Editing a nanobody against a bacterial nucleotidyl transferase domain protein

The target is a bacterial polymerase nucleotidyl transferase domain-containing protein.

Target sequence: MVERIKLTELLKEFRTGLETVYGSQLKGLYLFGSYARGEQDEESDVDMLVVVNDFESYYAEIHRTGQLMSDLSLKYSVTLCEVFIKEADWRHGDTPFLMNVRSEAIAA

Starting nanobody, numbered sequentially along the chain: EVQLVESGGGLVQPGGSLRLSCAASGFTFSKRAMSWVRQAPGKGLEWIGRIDKDGSTNYNPSLESLVTISRDNSKNTLYLQMNSLRAEDTATYYCARVTDGGYGYPDIYALGVWGQGTTVTVSS

Folding the sequences together gives this model.
């Protein structure tokens, strides 16, 4: 479990790192899940939704950010989790999961 | 470090069967729901199904007659059994861990940790 002050620092570093990787293709970054609701415990992930313009291979995006994710997870002693979504799917998707994320997400 | 490593992919003839494995490490496997997803060449992601902590499963309706997901918590291993394989089942198959925020949602966007994938080729 990460303290609230360190969570703010983590999110700033994560956004900065993602801006280096994606530049203008980064369309949004959102905290969701237990940390966004203030319900986190020792086993909770830091769940981040990463909105990018487009991509063809989901795993390629995971690989592209792998070092950043590993470095920050180690530095802050958390399990940092990223979920990639295309901007169009984020704007227009209406699955129960996406509707839930939109209701609780905090812009980072 | 949380890791998921898929194995068991390869070349299989149409009508054949294949079992994929996913070795998990770096977290308490028995406390997490797990999922399988696939991506055919040039296609989008297709959610296959998930297995909850208690072993209960939920499948993509279009695939549920062809696949079975199981887990062995003593070996920290997730399995995907596929039967009656067809050329259109050629894909990279990924195991993934359901996020805390994604619990209860049968959605590929509810998956936060992914393996590198294992490739299955069904030759005609």
């Amino acid at each position: 479990m990460v303290e609230r002050i360190k969570l703010t620092e983590l999110l700033k570093e994560f956004r900065t790192g993602l801006e280096t990787v994606y530049g203008s293709q980064l369309k949004g970054l959102y905290l969701f899940g237990s940390y966004a609701r203030g319900e986190q415990d020792e086993e909770s992930d830091v769940d981040m939704l990463v909105v990018v313009n487009d991509f063809e291979s989901y795993y390629a995006e995971i690989h592209r950010t792998g070092q950043l994710m590993s470095d920050l997870s180690l530095k802050y002693s958390v399990t940092l989790c990223e979920v990639f979504i295309k901007e169009a799917d984020w704007r227009h998707g209406d699955t129960p999961f996406l509707m839930n994320v939109r209701s609780e997400a905090i812009a980072a | 470090e949380v890791q998921l490593v898929e194995s068991g992919g390869g070349l299989v003839q149409p009508g054949g069967s294949l079992r994929l494995s996913c070795a998990a490490s770096g977290f308490t496997f028995s406390k997490r729901a797990m999922s399988w997803v696939r991506q055919a060449p040039g296609k989008g992601l297709e959610w296959i199904g998930r297995i909850d902590k208690d072993g209960s499963t939920n499948y993509n309706p279009s695939l549920e007659s062809l696949v079975t997901i199981s887990r062995d918590n003593s070996k920290n291993t997730l399995y995907l059994q596929m039967n009656s394989l067809r050329a259109e089942d050629t894909a990279t198959y990924y195991c993934a861990r359901v996020t805390d925020g994604g619990y209860g949602y049968p959605d590929i966007y509810a998956l936060g940790v992914w393996g590198q994938g294992t490739t299955v080729t069904v030759s005609s």

All structures and binding effects described here are computed predictions, and none has been measured.

Round 1 tries Y103G+G104Y in the binder's CDR3 loop, where neither old residue keeps a steady contact with the target. The predicted consequence is weakened binding, so the starting design remains the parent, the design on which the next edits are made. The variant cannot be placed reliably on the target. Lost contacts do not explain the result, though moving a glycine may change how the loop bends.

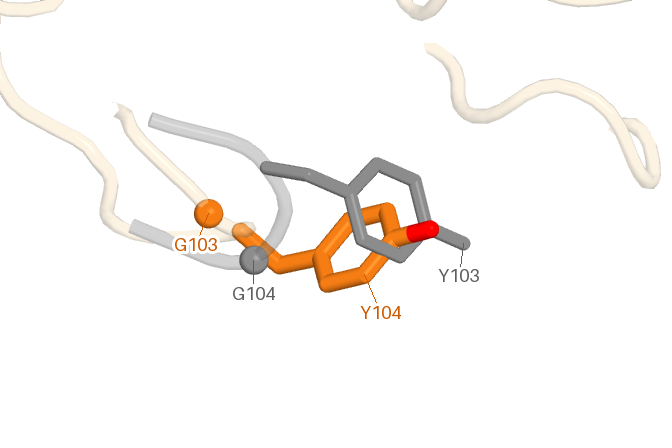
Y103G+G104Y, with old side chains in gray and new ones in orange; target residues, blue in close-ups, are too distant to appear here. In every panel, a dashed line is a polar contact in that particular model; a bond that most other predictions lack is treated as absent in the text.

Round 2 makes G102S at a CDR3 glycine that grazes target F97. Applied to this binder, the edit is predicted to be detrimental, and it is dropped. No dependable binding pose emerges. The loop may need a backbone shape that glycine adopts more easily than serine.

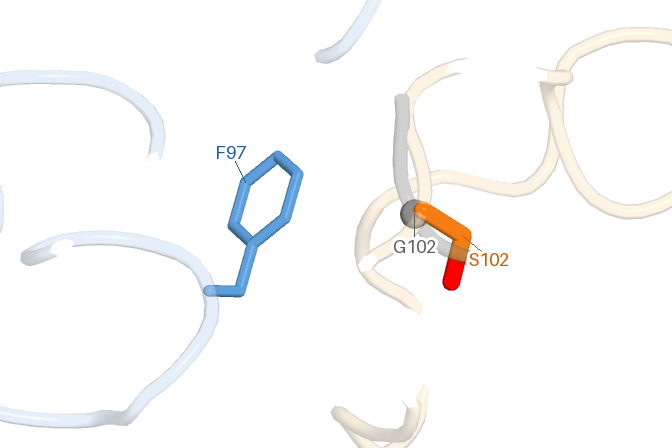
G102S beside target F97.

Round 3 combines S30K+G101F+Y105R. In the parent, S30 of CDR1 has no steady contact, while in CDR3 the G101 backbone hydrogen-bonds to target D47 and Y105 rests against target P96, F97 and N100. The computed binding call is greatly weakened relative to the parent, which stays. The variant's placement is uncertain. A rigid phenylalanine ring might crowd the area around target D47, but the three edits cannot be judged separately.

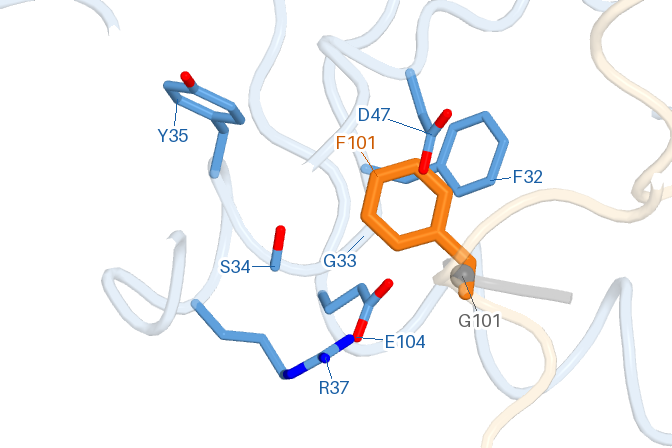
G101F, with the variant laid onto the parent's pose, near target F32, R37 and D47.

Round 4 tests T99L+Y103D in CDR3. Binder T99 lightly touches target F32, D45, D47 and V83, and Y103 has no steady partner. The variant's affinity is estimated to be higher than the parent's, and it becomes the new parent. L99 packs against target F32 and F97, while D103 makes no steady contact. The binder's backbone gains a hydrogen bond from G115 to target Y59 and loses the one from G101 to target D47. Leucine plausibly suits the two aromatic rings better than small, polar threonine, although neither edit is tested alone.

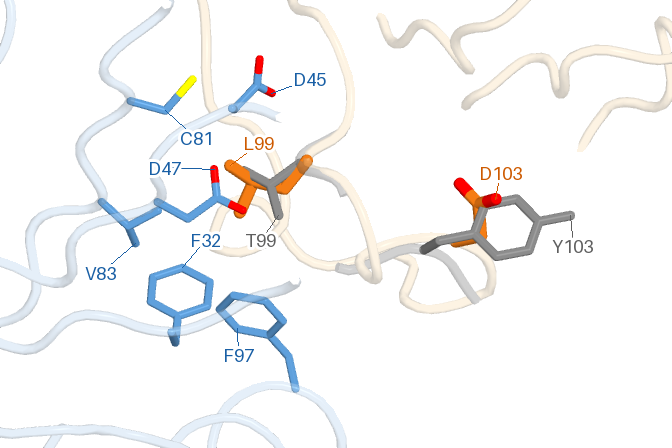
T99L+Y103D with target F32, D45, D47, V83 and F97.

Round 5 applies R97G to a CDR3 arginine that forms a salt bridge with target D45. In the prediction, this seems to hurt binding badly, and the parent is kept. The model finds no convincing pose. Glycine has no side chain to pair with the aspartate, so loss of the salt bridge is the likely cause.

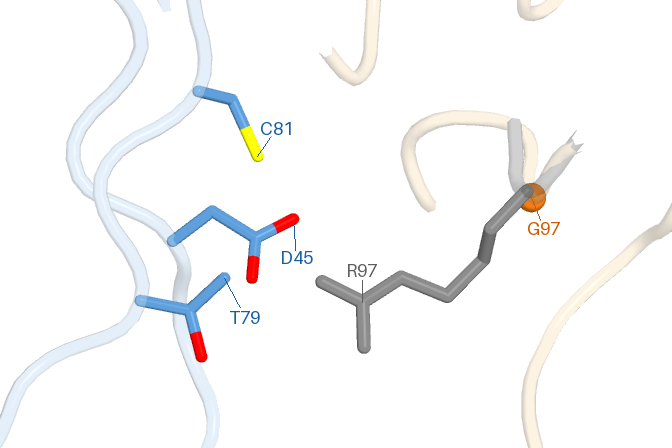
R97G, with the variant laid onto the parent's pose, near target D45, T79 and C81.

Round 6 brings together K31N+L99W+Y105I. K31 in CDR1, which began with a salt bridge to target E43, only brushes it in this parent. Binder L99 lies against target F32 and F97, and Y105 against target P96 and F97. The expected consequence is much weaker binding, so the edits are discarded. New contacts cannot be assigned with confidence. Tryptophan may be too large for the space leucine fills, though the other edits could also contribute.

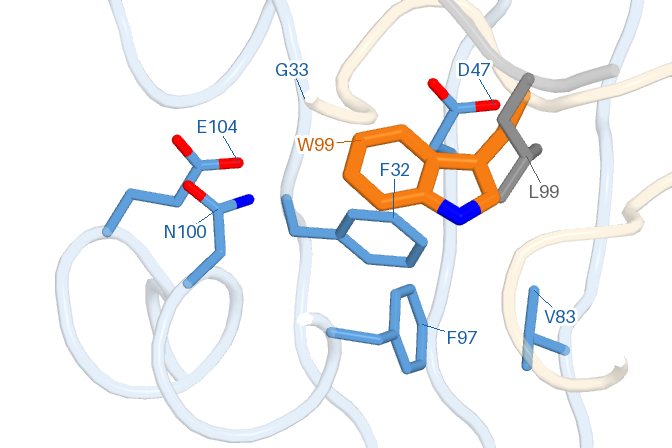
L99W among target F32, D47, V83 and F97.

Round 7 tries K31N+Y109R+A110Y. Binder K31 brushes target E43; in CDR3, Y109 packs against target V83, I85 and F97, and A110 just reaches that same F97. Applied to the parent, the set is predicted to be highly detrimental and is not kept. The complex is too uncertain to read. One possible cost is that charged arginine is a poor match for the nonpolar patch that tyrosine covers.

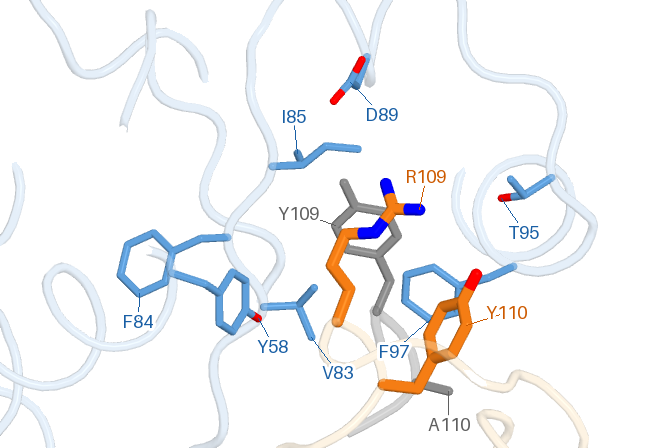
Y109R+A110Y near target Y58, V83, I85 and F97.

Round 8 makes Y105F+D107L+Y109F in CDR3. Binder Y105 contacts target P96 and F97, Y109 contacts target V83, I85 and F97, and D107 has no steady partner in this parent. The computed call is binding far weaker than the parent's, and the parent stands. No reliable pose is available to explain it. Both rings survive, but every edit removes a polar group, so simply making this loop more hydrophobic does not appear to help.

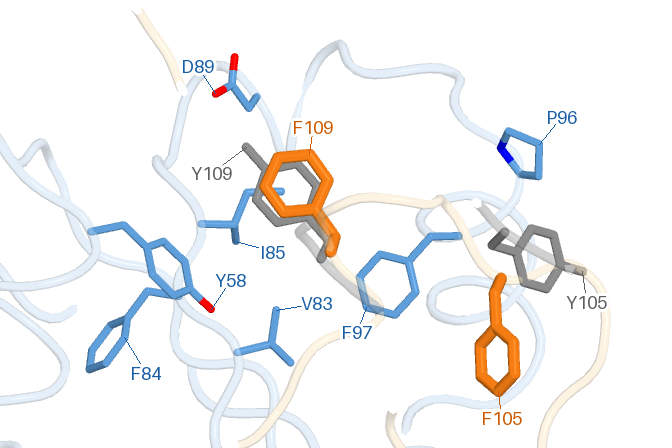
Y105F+Y109F with target V83, I85, D89, P96 and F97.

Round 9 pairs K31G+L99Y, replacing the binder lysine that skims target E43 and the leucine that sits against target F32 and F97. This variant's affinity is estimated to be far lower than the parent's, and it is set aside. Its position on the target is unresolved. Together with round 6, it suggests that large aromatics fit poorly at binder position 99, with the caution that both variants also lose K31.

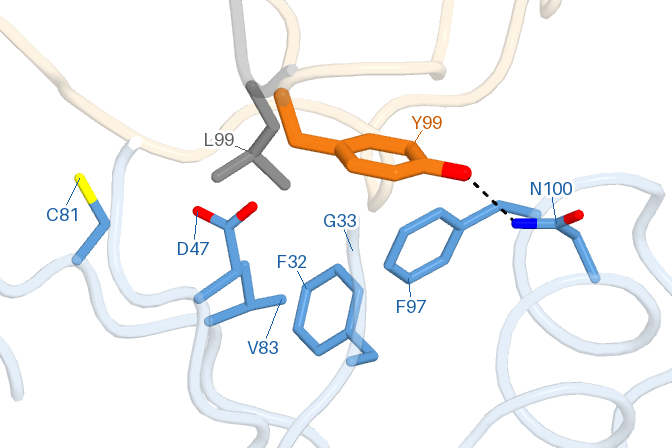
L99Y among target F32, D47, C81 and F97.

Round 10 tests Y109P+G112Y in CDR3. Binder Y109 covers target V83, I85 and F97, while G112 makes glancing contact with target C81 and E82. As modelled, the pair seems to hurt binding severely, leaving the parent unchanged. There is no trustworthy pose. Proline removes the aromatic ring and restricts the backbone, and tyrosine adds bulk where there was no side chain, so either could be responsible.

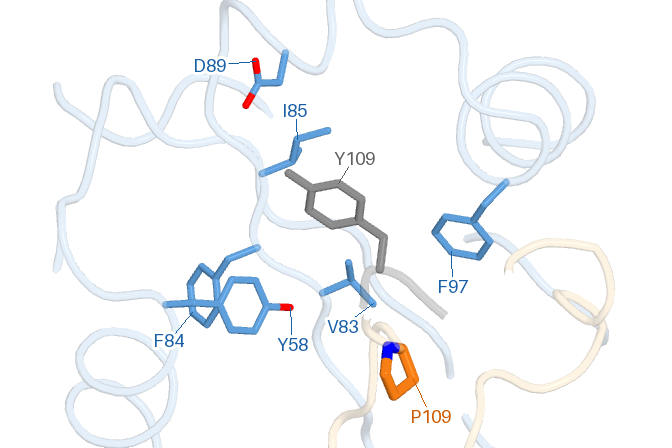
Y109P, with the variant laid onto the parent's pose, near target Y58, V83, I85 and F97.

Round 11 makes D100T at a CDR3 aspartate that lies close to another negative charge, target D45. The predicted consequence is greatly weakened binding, so D100 stays. The variant settles into no clear pose, and the parent's contacts do not explain the loss, since removing a like charge would ordinarily help. The aspartate may instead support the shape of the loop.

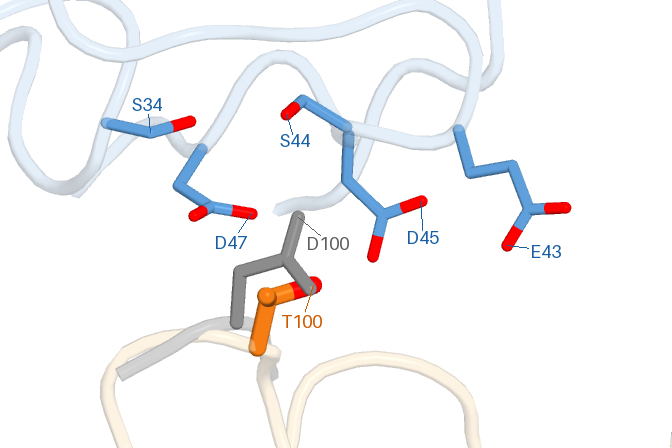
D100T near target S34, E43, D45 and D47.

Round 12 combines G101L+D103Y+D107E at CDR3 positions that have no steady target contact in the parent. Applied to this binder, the edits are predicted to be beneficial, and all three carry forward. L101 nestles against target F32 and F97. The restored Y103 packs against target N100 and E104 and hydrogen-bonds to the latter, while E107 has no steady partner.

Elsewhere, binder Q39 gains a hydrogen bond to target S57 and binder P106 meets target F97. Binder L99 gives up its packing with target F32 and F97, and Y105 leaves target P96. The loop appears to rearrange, with L101 taking over the aromatic patch and Y103 reaching a target helix, but no single edit can be credited.

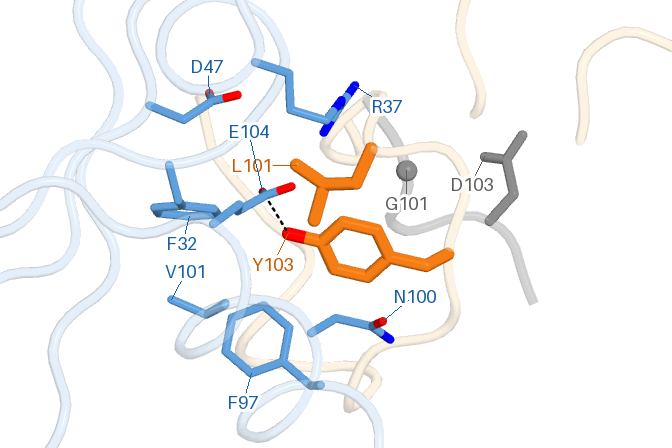
G101L+D103Y, with the old binder laid onto the new pose, near target F32, F97, N100 and E104.

Round 13 tries L111K+G112A in CDR3. Both old residues lightly touch target E82, and G112 also grazes target C81. The computed binding call is much weakened relative to the parent, which is retained. K111 still only skims target E82, forming no salt bridge, and A112 packs against target C81. Binder L45 adds contact with target Y59, and Y103 with target F97 and V101. These gains do not explain the loss, which might come from strain within the loop.

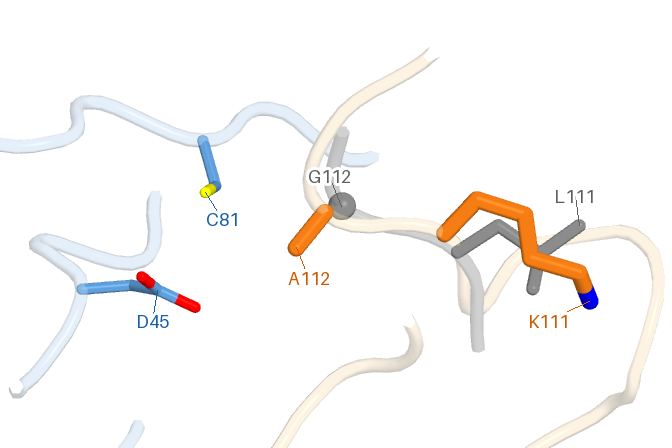
L111K+G112A near target D45 and C81.

Round 14 tests R97Y+P106Y in CDR3, where R97 pairs with target D45 and P106 leans on target F97. The variant's affinity is estimated to be far below the parent's, and it is dropped. Y97 hydrogen-bonds to target D45 and packs against it and target C81, while Y106 finds no steady contact. A neutral hydrogen bond probably cannot replace the charge pair, although losing the proline may matter too.

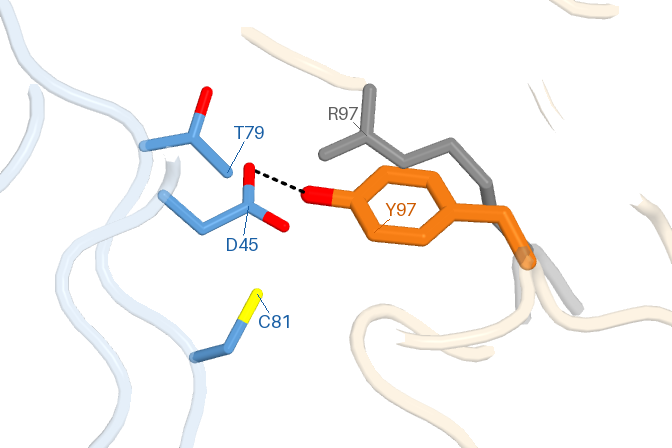
R97Y with target D45, T79 and C81.

Round 15 applies Y105G to a CDR3 tyrosine that rests against target F97. In the prediction, this seems to help binding, and the variant becomes the parent. G105 hardly reaches target F97, but binder L99 regains its packing with target F32. Glycine may give the loop the room or flexibility to seat its other side chains. The arginine, isoleucine and phenylalanine tried here earlier would offer less of that freedom, though each came with other edits.

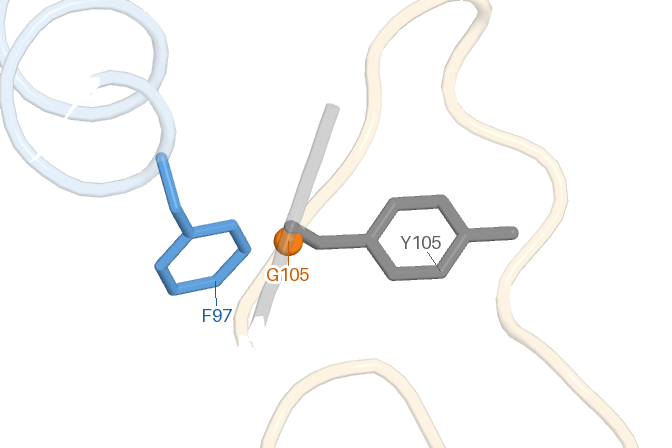
Y105G beside target F97.

Round 16 makes T28H+R97T+V113L. T28 in CDR1 hydrogen-bonds to target E43; in CDR3, R97 forms its salt bridge with target D45 and V113 grazes target T79 and C81. The expected consequence is much weaker binding, so the parent stays. H28 packs against target E43 without the hydrogen bond, and T97 has no steady contact. L113 packs against target T79 and C81, binder L99 also reaches that cysteine, and binder V2 loses target T79. The added packing probably fails to make up for the lost polar contacts, particularly the salt bridge.

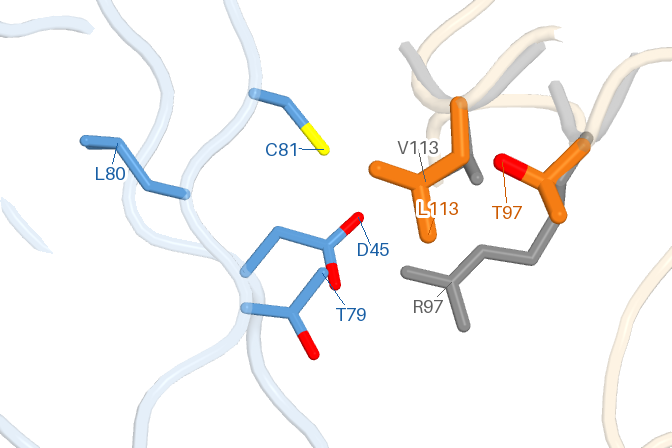
R97T+V113L with target D45, T79, L80 and C81.

The best design overall is the one from round 15. It carries T99L+G101L+Y105G+D107E, with position 103 back at its original tyrosine. It is predicted to bind far better than the starting nanobody, and its interface is modelled with moderate confidence.

Final sequence: EVQLVESGGGLVQPGGSLRLSCAASGFTFSKRAMSWVRQAPGKGLEWIGRIDKDGSTNYNPSLESLVTISRDNSKNTLYLQMNSLRAEDTATYYCARVLDLGYGGPEIYALGVWGQGTTVTVSS

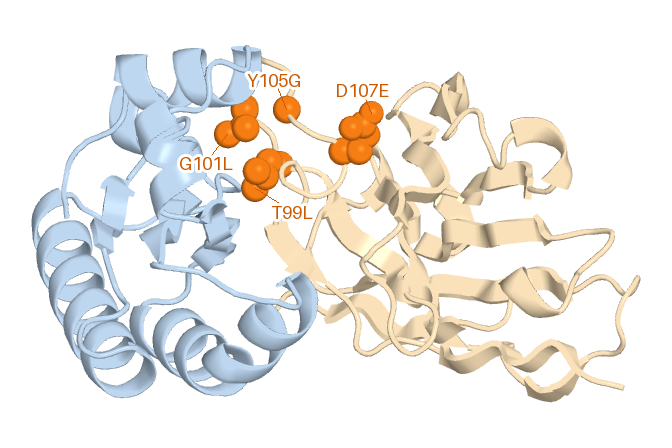
The whole final complex, with the target in pale blue, the binder in pale orange and side chains that differ from the start as orange spheres.

Against this target, the predictions favor positive charge facing target D45, supplied by binder R32 and R97. Every variant lacking R97 is predicted to bind far worse. They also favor leucines at binder positions 99 and 101, both meeting target F32, with L101 also covering target F97 and hydrogen-bonding through its backbone to target R37. Binder P106 adds to the packing on target F97, and tyrosine at 103 offers a ring and a hydrogen bond to the helix bearing target N100 and E104. Glycine is preferred to tyrosine at binder position 105.

A further patch, target Y58, Y59 and I62, is covered by nonpolar and aromatic binder residues: I108 and Y109 in CDR3, and L45, Y94 and W114 in the framework. Binder G115 adds a backbone hydrogen bond to target Y59, T28 hydrogen-bonds to target E43, and V2 lies against target T79.

The predictions favor keeping binder R97, D100 and G102, where single edits fare worse. With less certainty, because the edits came in groups, they argue against large aromatics at binder positions 99 and 101, replacing P106 or Y109, and enlarging G112. Extra contacts alone are not enough: the favored designs fill the target's aromatic patch with medium-sized hydrophobic side chains while keeping the salt bridges to its D45.